# Mutating a nanobody against an Alcanivorax response regulator

The target is a DNA-binding response regulator from an unclassified Alcanivorax, and the sequence used may cover just one of its domains.

Target sequence: MKMPARLLVIEDDSVLSGHLLDYFSERHYLVSVCAEGPAGLDAATAGDYDLVLLDILLPGLNGLELLNALRQQSSVPVIVVSALGDEQARIQGLINGADDYLPKPFSMAELAVRVDAVCAGTGASGRAAMGISG

The binder is a nanobody (VHH) of 121 residues. Both chains are numbered sequentially, not by an antibody scheme.

Starting binder: QVQLVETGGGSVQAGDSLTLSCAASERISSIQAVGWYRQVPGKEREPVAALHVLTGRANYADSVEGRFTISRDNAKNTMYLRMSSLKPEDTAVYYCAAAILNPRYRLKDYWGQGTQVTVSS

Predicted structure:
């Protein structure tokens, strides 16, 4: 058992980000929501997050550009979530260093399985969401 | 910068109770989670208890569940660990920790310096 895992949501849709906040807070995640690309990049780089959920359709800064910039300074796990369902956007996200890609629409249960899997792997950093090693 | 300070450690007998306190150096409204860890010399620091501030839910290590209670006083910016039915194996240095959301969405972990708890049989 350890401090709750830390999830950064970079998403400008306040309805979706509100649902993500509520859903993952009830699953013992600490959830921070950022609606802006430049602020999201700074938070992902400077904050102690275990996982970033990144929407590539952000006003002002393309999420793929954000991911590329993030990877120059951080290996924090990233799941890209996007309404861009085309194969090119998915391929480009993985090339830019996303750990997973989840097209919209998705269920919260499907996303949770992916989030839980990534955060269970953070045991190497000395943090685990459920205290499994305790 | 935020400083966490543990107090309340000491030497007690098996079966006794002890309450640890953890105070932040300044009032903070952005604490997201608080926790207690402990470390025995030569071993890794292990989690004891954690409190999710938004949901109010607490989680405990199996070895202390039912005996320890984590709590928080928002007004005093203070976190507590009430330990009852203490055993010699609870002997350790106890650390408090907090996850604090700083400006610009920078969530950071802060640690105290630790307080010794010694339980004699």
């Amino acid at each position: 058992m350890k401090m709750p895992a830390r999830l950064l949501v970079i998403e400008d849709d306040s309805v979706l980000s509100g649902h993500l906040l509520d859903y993952f807070s009830e699953r013992h995640y600490l959830v921070s929501v950022c609606a802006e690309g430049p602020a999201g990049l700074d938070a992902a780089t400077a904050g102690d997050y275990d996982l970033v959920l990144l929407d590539i359709l952000l006003p002002g800064l393309n999420g793929l550009e954000l991911l590329n910039a993030l990877r120059q300074q951080s290996s924090v796990p990233v799941i890209v979530v996007s309404a861009l369902g085309d194969e090119q956007a998915r391929i480009q996200g993985l090339i830019n260093g996303a750990d997973d890609y989840l097209p919209k629409p998705f269920s919260m249960a499907e996303l949770a399985v992916r989030v839980d899997a990534v955060c269970a792997g953070t045991g190497a950093s000395g943090r685990a969401a459920m205290g499994i090693s305790g | 910068q935020v400083q966490l300070v543990e107090t309340g450690g000491g030497s007690v007998q098996a079966g006794d109770s002890l309450t640890l306190s953890c105070a932040a150096s300044e009032r903070i409204s952005s604490i997201q989670a608080v926790g207690w860890y402990r470390q025995v010399p030569g071993k890794e620091r292990e989690p004891v208890a954690a409190l999710h501030v938004l949901t109010g839910r607490a989680n405990y290590a199996d070895s202390v569940e039912g005996r320890f209670t984590i709590s928080r006083d928002n007004a005093k910016n203070t976190m507590y660990l009430r330990m009852s039915s203490l055993k010699p194996e609870d002997t350790a240095v106890y650390y408090c920790a907090a996850a604090i959301l700083n400006p610009r969405y920078r969530l950071k972990d802060y640690w105290g310096q630790g307080t010794q708890v010694t339980v004699s049989s």

The site on the target runs from the N-terminal residues M1 to P4 across strands carrying R6, L30 and C34. On one flank, a helix and loop bearing target E26 and H28 meet the binder's CDR2. On the other, target D42 to Y49 meet CDR3.

All structures and changes in binding are computed predictions, and none has been checked by measurement. Each design is built on and compared with the reference, the best design so far, which is initially the starting binder.

## R106N+L107A+D109N

Problem: I need a binder at least as good as the reference. Does R106N+L107A+D109N clear that bar?

Solution: No, it is predicted to fall far short, and the reference stays. In the reference's CDR3, R106 forms a salt bridge with target D42, L107 rests against target R6, L30 and Y49, and D109 pairs with target R6. The mutant yields no reliable bound structure, so its contacts are unknown. Removing charges and hydrophobic bulk together plausibly undermines the loop's hold, but no single mutation can be blamed.

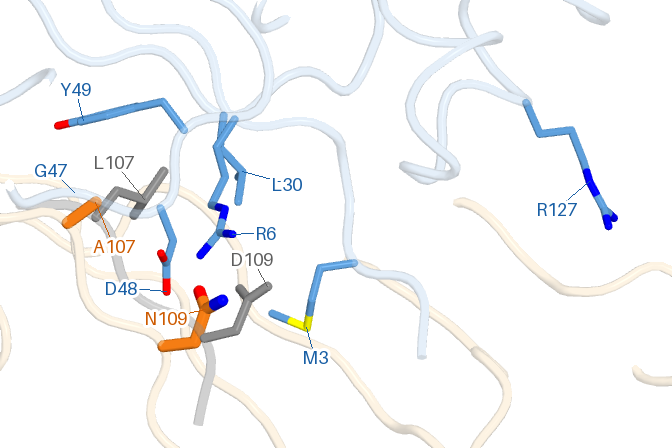
L107A and D109N near target R6, L30, D48 and Y49, with old side chains in gray, new ones in orange and target residues in blue. Here and below, any dashes link polar atoms that lie close in one sampled model; only those that persist from model to model count as bonds in the text.

## R106Y

Problem: How does R106Y alter the interaction between binder and target?

Solution: The predicted interaction is weakened, so R106 stays. The tyrosine lies against target D42, A43 and A46, but it cannot reproduce the arginine's salt bridge to D42. Beside this acidic residue, positive charge appears to be worth more than an aromatic ring's packing.

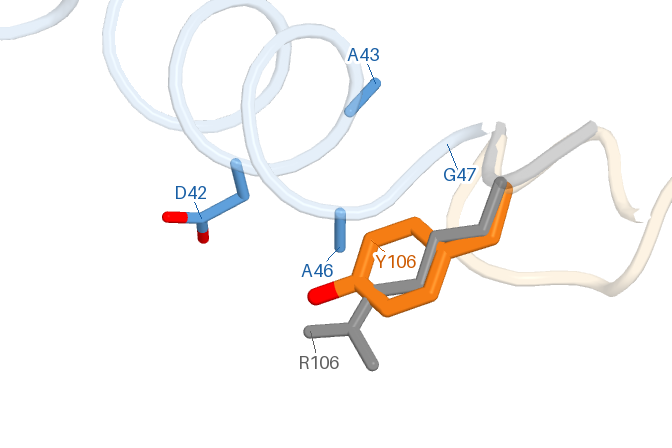
R106Y beside target D42, A43 and A46.

## N59T+R106K+D109Q

Problem: After N59T+R106K+D109Q, does binding to the target go down?

Solution: No, predicted binding stays about level, and the reference is unchanged. K106 preserves the salt bridge to target D42, consistent with charge being what matters there. Q109 hydrogen-bonds to target R6 in place of the salt bridge, and no longer puts a negative charge near target D48. In CDR2, T59 packs against target H28, which N59 only grazes. Small gains and losses may cancel.

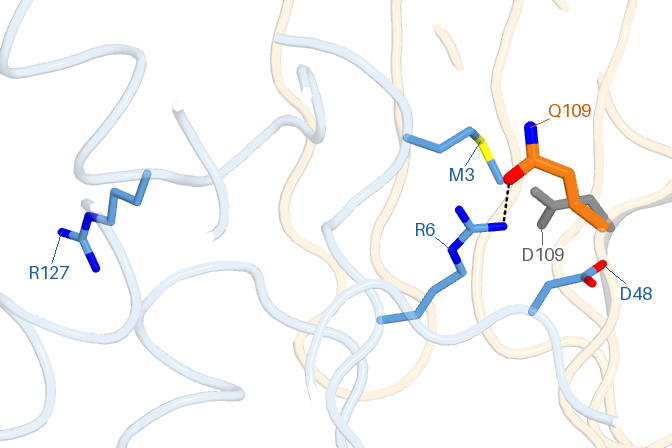
D109Q with target R6 and D48.

## A33V+D109Y

Problem: Does A33V+D109Y at least match the reference?

Solution: No, it is predicted to be far worse and is dropped. In the reference, A33 of CDR1 sits against target P4 and L30, while D109 pairs with target R6. No dependable bound structure emerges for the mutant. Both side chains grow and position 109 loses its charge, so crowding or the missing salt bridge could be responsible.

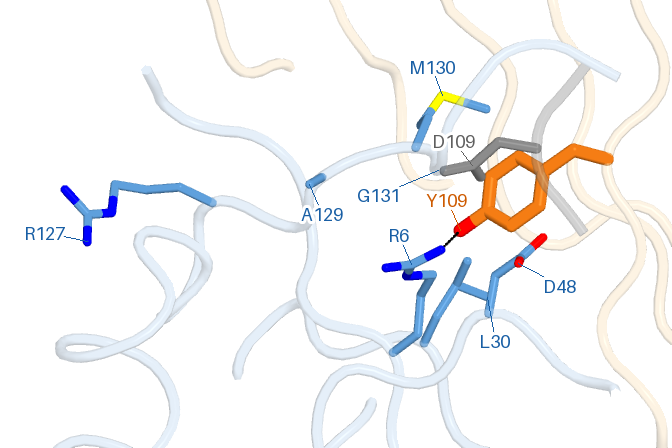
D109Y near target R6, D48 and R127.

## L54M

Problem: What does L54M do to the interaction?

Solution: It leaves the predicted interaction essentially unaltered and is not kept. L54 in CDR2 only brushes target L21 and S25, whereas the longer, flexible methionine packs against both. Extra contact on this helix evidently need not improve the design.

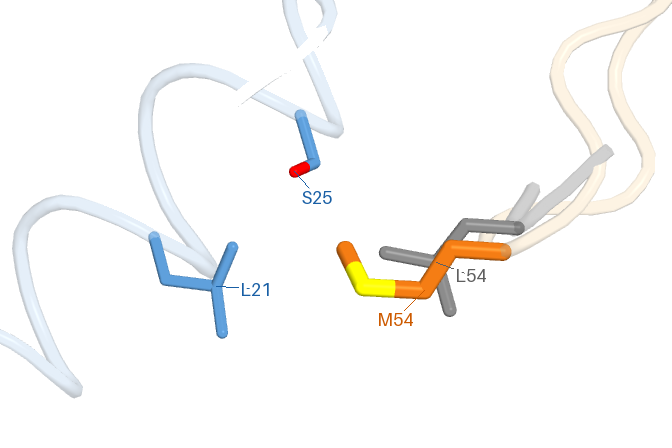
L54M beside target L21 and S25.

## Y105V

Problem: Does binding drop after Y105V?

Solution: No, predicted binding rises instead, and this design becomes the reference. Y105 in CDR3 lies against target V33 and C34. Valine keeps the contact with C34, trades V33 for target A43, and retains the backbone hydrogen bond to target Y49. Binder H52 also gains contact with target S25. An aliphatic side chain may fit this largely nonpolar patch more comfortably than a bulky ring.

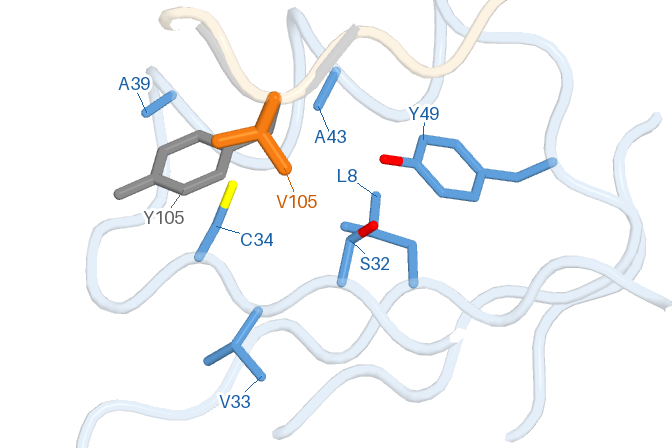
Y105V among target V33, C34, A43 and Y49.

## V105L+L107F

Problem: Is V105L+L107F at least as good as the reference?

Solution: Yes, it is predicted to surpass it, and both mutations carry forward. L105 touches target S32 and C34, leaving A43. F107 meets the same target R6, L30 and Y49 as the leucine, perhaps covering them more fully with its ring, and its backbone hydrogen bond moves from target D48 to G47.

Binder R106 gains contact with target G47, while binder K108 loses its hold on target A46 and D48, salt bridge included. Better hydrophobic packing may outweigh that loss, though the credit cannot be divided between the mutations.

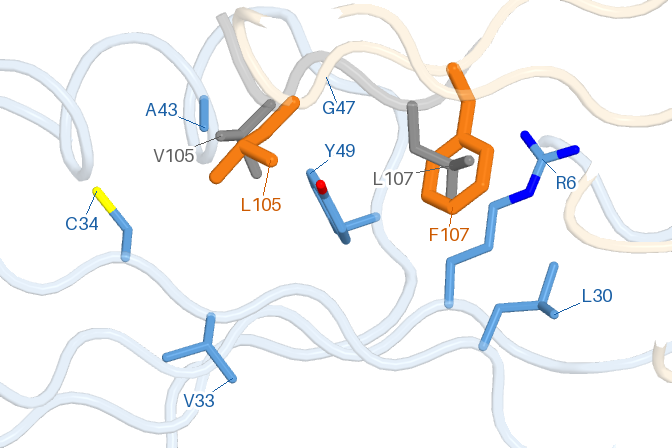
V105L and L107F with target R6, L30, C34 and Y49.

## A33Q

Problem: How does A33Q change the interaction with the target?

Solution: The modelled interaction is diminished, so A33 stays. Glutamine touches target P4 and L30 just as alanine does, but neighboring binder Q32 loses L30, and other contacts are reshuffled around target H28, G47 and D48. Together with the A33V+D109Y result, this suggests that the spot suits a small side chain.

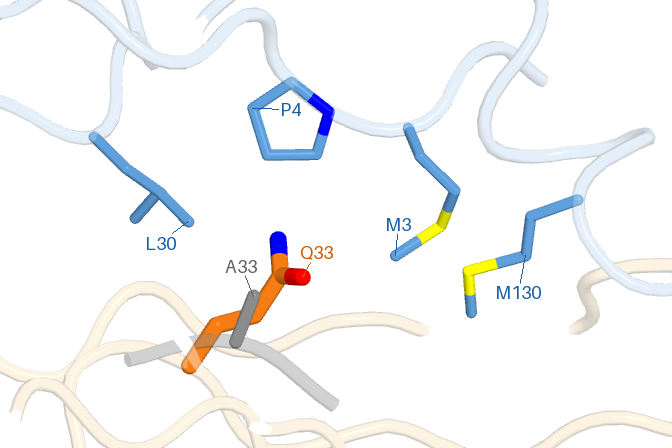
A33Q beside target P4 and L30.

## T55V

Problem: Does T55V lower binding?

Solution: No, predicted binding holds about level, and the reference stays. Valine has nearly the shape of threonine and rests on the same target S25 and E26, so the hydroxyl at this CDR2 position seems dispensable. Binder R57 picks up a hydrogen bond to the backbone of target E26, without clear benefit.

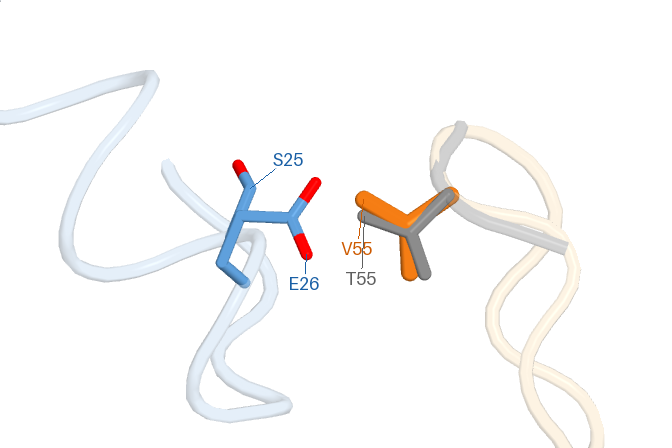
T55V beside target S25 and E26.

## A58P

Problem: Does A58P meet the standard of the reference?

Solution: Yes, it is predicted to roughly match it, but with no gain it is not kept. Neither alanine nor proline at this CDR2 position makes lasting contact with the target. The loop appears to tolerate proline's restricted backbone.

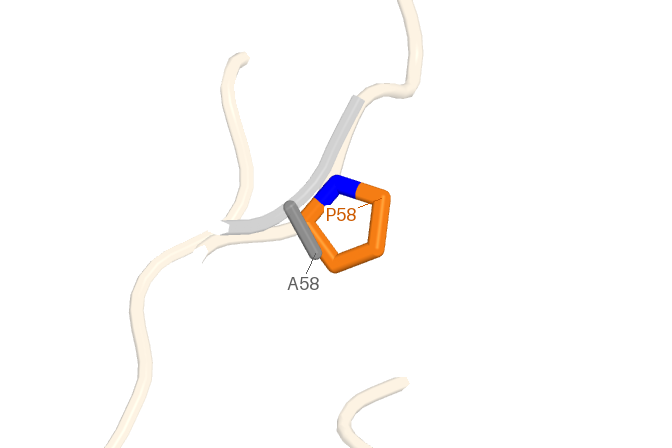
A58P, with no target residue close enough to be drawn.

## H52M+A98F+D109Y

Problem: What effect does H52M+A98F+D109Y have on the interaction?

Solution: The predicted interaction is greatly diminished, and the reference stands. In CDR2, M52 still packs against target H28 and L30 but lacks the histidine's hydrogen bond to the backbone of target Y29. Y109 touches target M3 and hydrogen-bonds to target R6, giving up the salt bridge. Position 98 in CDR3 has no lasting target contact before or after.

The binder shifts, and its Q32 and A33 lose target L30. Both designs containing D109Y fare very poorly, which casts suspicion on that mutation without isolating it.

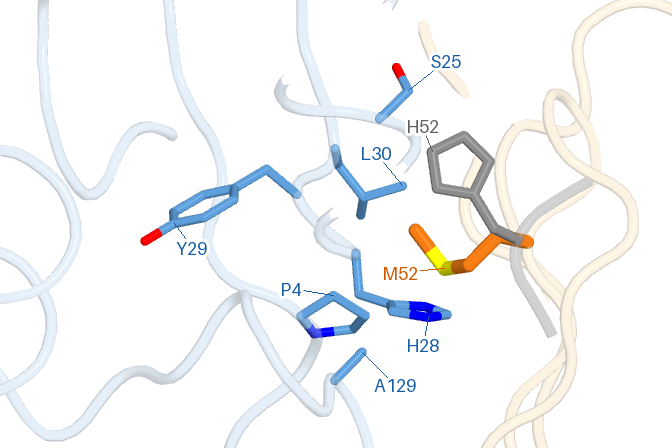
H52M with target P4, H28, Y29 and L30.

## Q32R+G35S+T55V

Problem: After Q32R+G35S+T55V, is binding reduced?

Solution: No, it is predicted to increase, and all three mutations enter the reference. In CDR1, R32 lies against target L30 as the glutamine does, and S35, like the glycine, only skims target M3. V55 keeps target S25 and E26. Elsewhere, binder R57 gains a hydrogen bond to the backbone of target E26, and framework A61 reaches target M1.

T55V alone makes little difference, so the gain probably involves the CDR1 mutations or the combination. Their nearly unchanged contacts do not explain it.

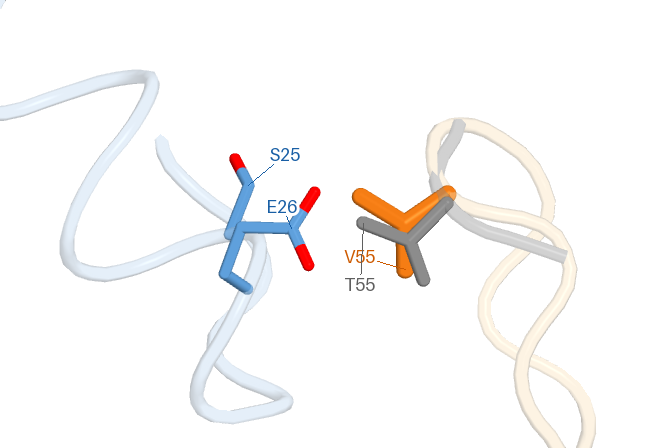
T55V next to target S25 and E26.

## S35A+R57I+R106D

Problem: Does S35A+R57I+R106D do at least as well as the reference?

Solution: No, the prediction puts it far below, and it is discarded. I57 in CDR2 loses the arginine's salt bridge and hydrogen bond to target E26. D106 loses the bridge to target D42 and brings a like charge to that region. A35 remains marginal to target M3.

The binder shifts, losing contacts with target S25, L30 and A128. Breaking the charge pairs on both flanks is the likeliest cause, though their shares are unknown.

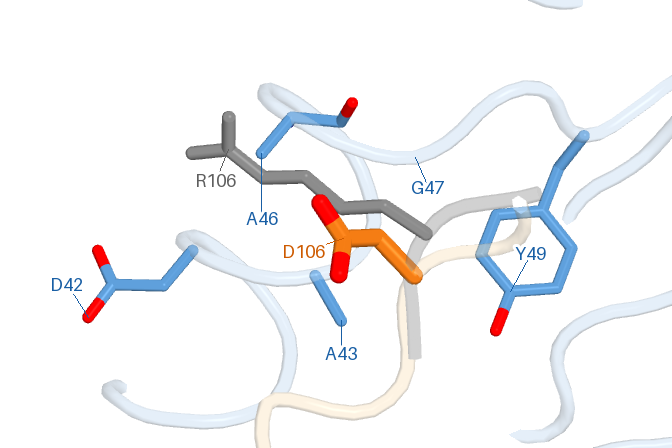
R106D near target D42 and A46.

## S35F+H52K

Problem: How is the interaction affected by S35F+H52K?

Solution: It is predicted to weaken, so neither mutation is kept. F35 packs against target M3 and P4, while binder A50 loses P4. K52 keeps target L30 and hydrogen-bonds to the backbone of target S25 and R27, but gives up packing on target H28 and the bond to target Y29. Binder R32 and N59 also gain hydrogen bonds to the target backbone. Crowding at 35 or poorer packing at 52 could outweigh these additions.

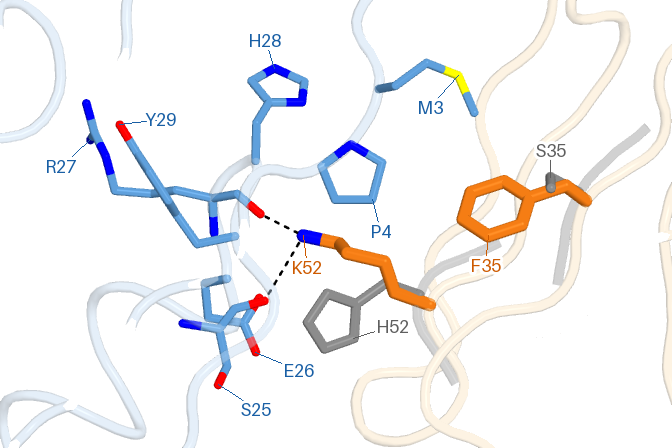
S35F and H52K with target M3, P4, S25, R27 and H28.

## H52R

Problem: Does binding go down with H52R?

Solution: No, computed binding is about the same, and H52 is retained. Arginine keeps the packing against target H28 and L30, adds target P4, and hydrogen-bonds to the backbone of target S25 instead of Y29. Binder R32, A50 and R57 each give up some contact. Its flat, polar end may allow arginine to stand in for the histidine ring.

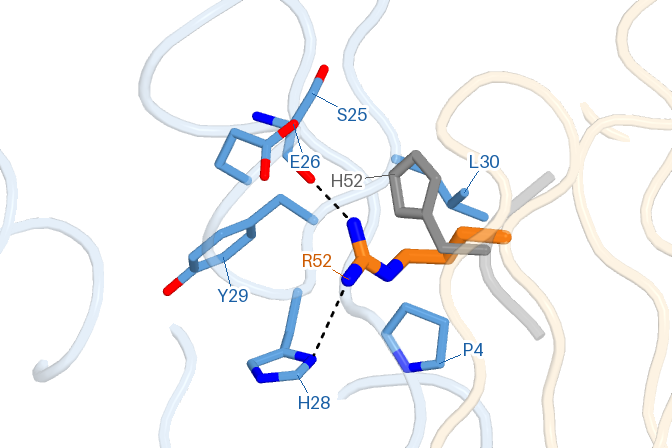
H52R among target P4, S25, H28 and L30.

## H52N

Problem: Does H52N reach the level of the reference?

Solution: No, it is predicted to fall short, and the reference stays. Asparagine hydrogen-bonds to the backbone of target S25 and Y29 but no longer packs against target H28 and L30. Binder R32 also loses L30, while bonding to the backbone of target V31. Across the variants at 52, hydrogen bonding alone seems insufficient, and packing appears to be needed too.

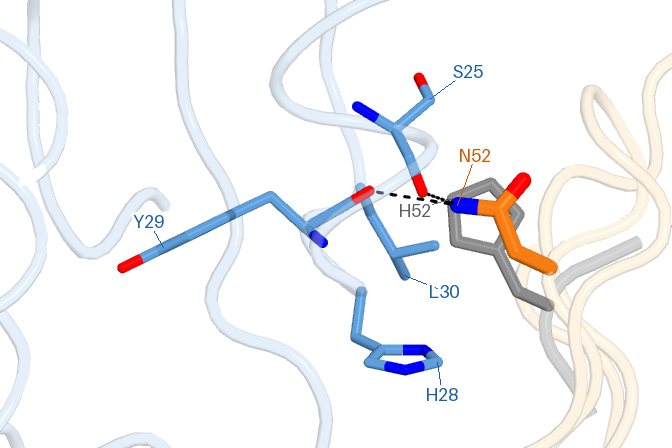
H52N with target S25, H28, Y29 and L30.

## The resulting design

The best design overall is Q32R+G35S+T55V+Y105L+L107F relative to the start. It is predicted to bind far better than the starting binder, and its interface is modelled with confidence.

Final binder: QVQLVETGGGSVQAGDSLTLSCAASERISSIRAVSWYRQVPGKEREPVAALHVLVGRANYADSVEGRFTISRDNAKNTMYLRMSSLKPEDTAVYYCAAAILNPRLRFKDYWGQGTQVTVSS

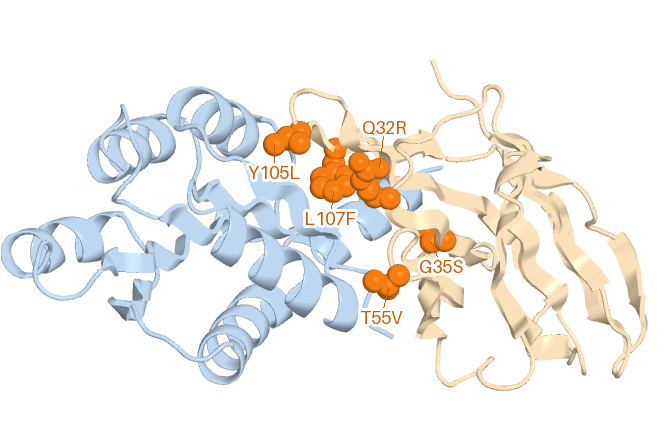
The whole final complex, with the target in pale blue, the binder in pale orange and side chains that differ from the start as orange spheres.

## What this target wants from a binder

The predictions favor a hydrophobic center with positive charges on its flanks. In CDR3, they favor an aliphatic residue at 105 against target C34 and, alongside leucine there, phenylalanine at 107 against target R6, L30 and Y49. Position 106 does best with arginine or lysine facing target D42. D109 pairs with target R6, although glutamine is tolerated in one combination.

In CDR2, the favored residue at 52 is histidine or arginine, each of which packs against target H28 and L30 while hydrogen-bonding to the target backbone. R57 is worth keeping opposite target E26, though it is never changed alone. In CDR1, the predictions favor alanine at 33, with R32 and S35 supported only as part of a combination. The mutations tried singly at 54, 55 and 58 matter little.

The predictions argue against losing the positive charge at 106, enlarging 33, or trading packing for hydrogen bonds at 52. Aromatic residues at 35, 98 and 109 also look risky, although they appear only alongside other mutations.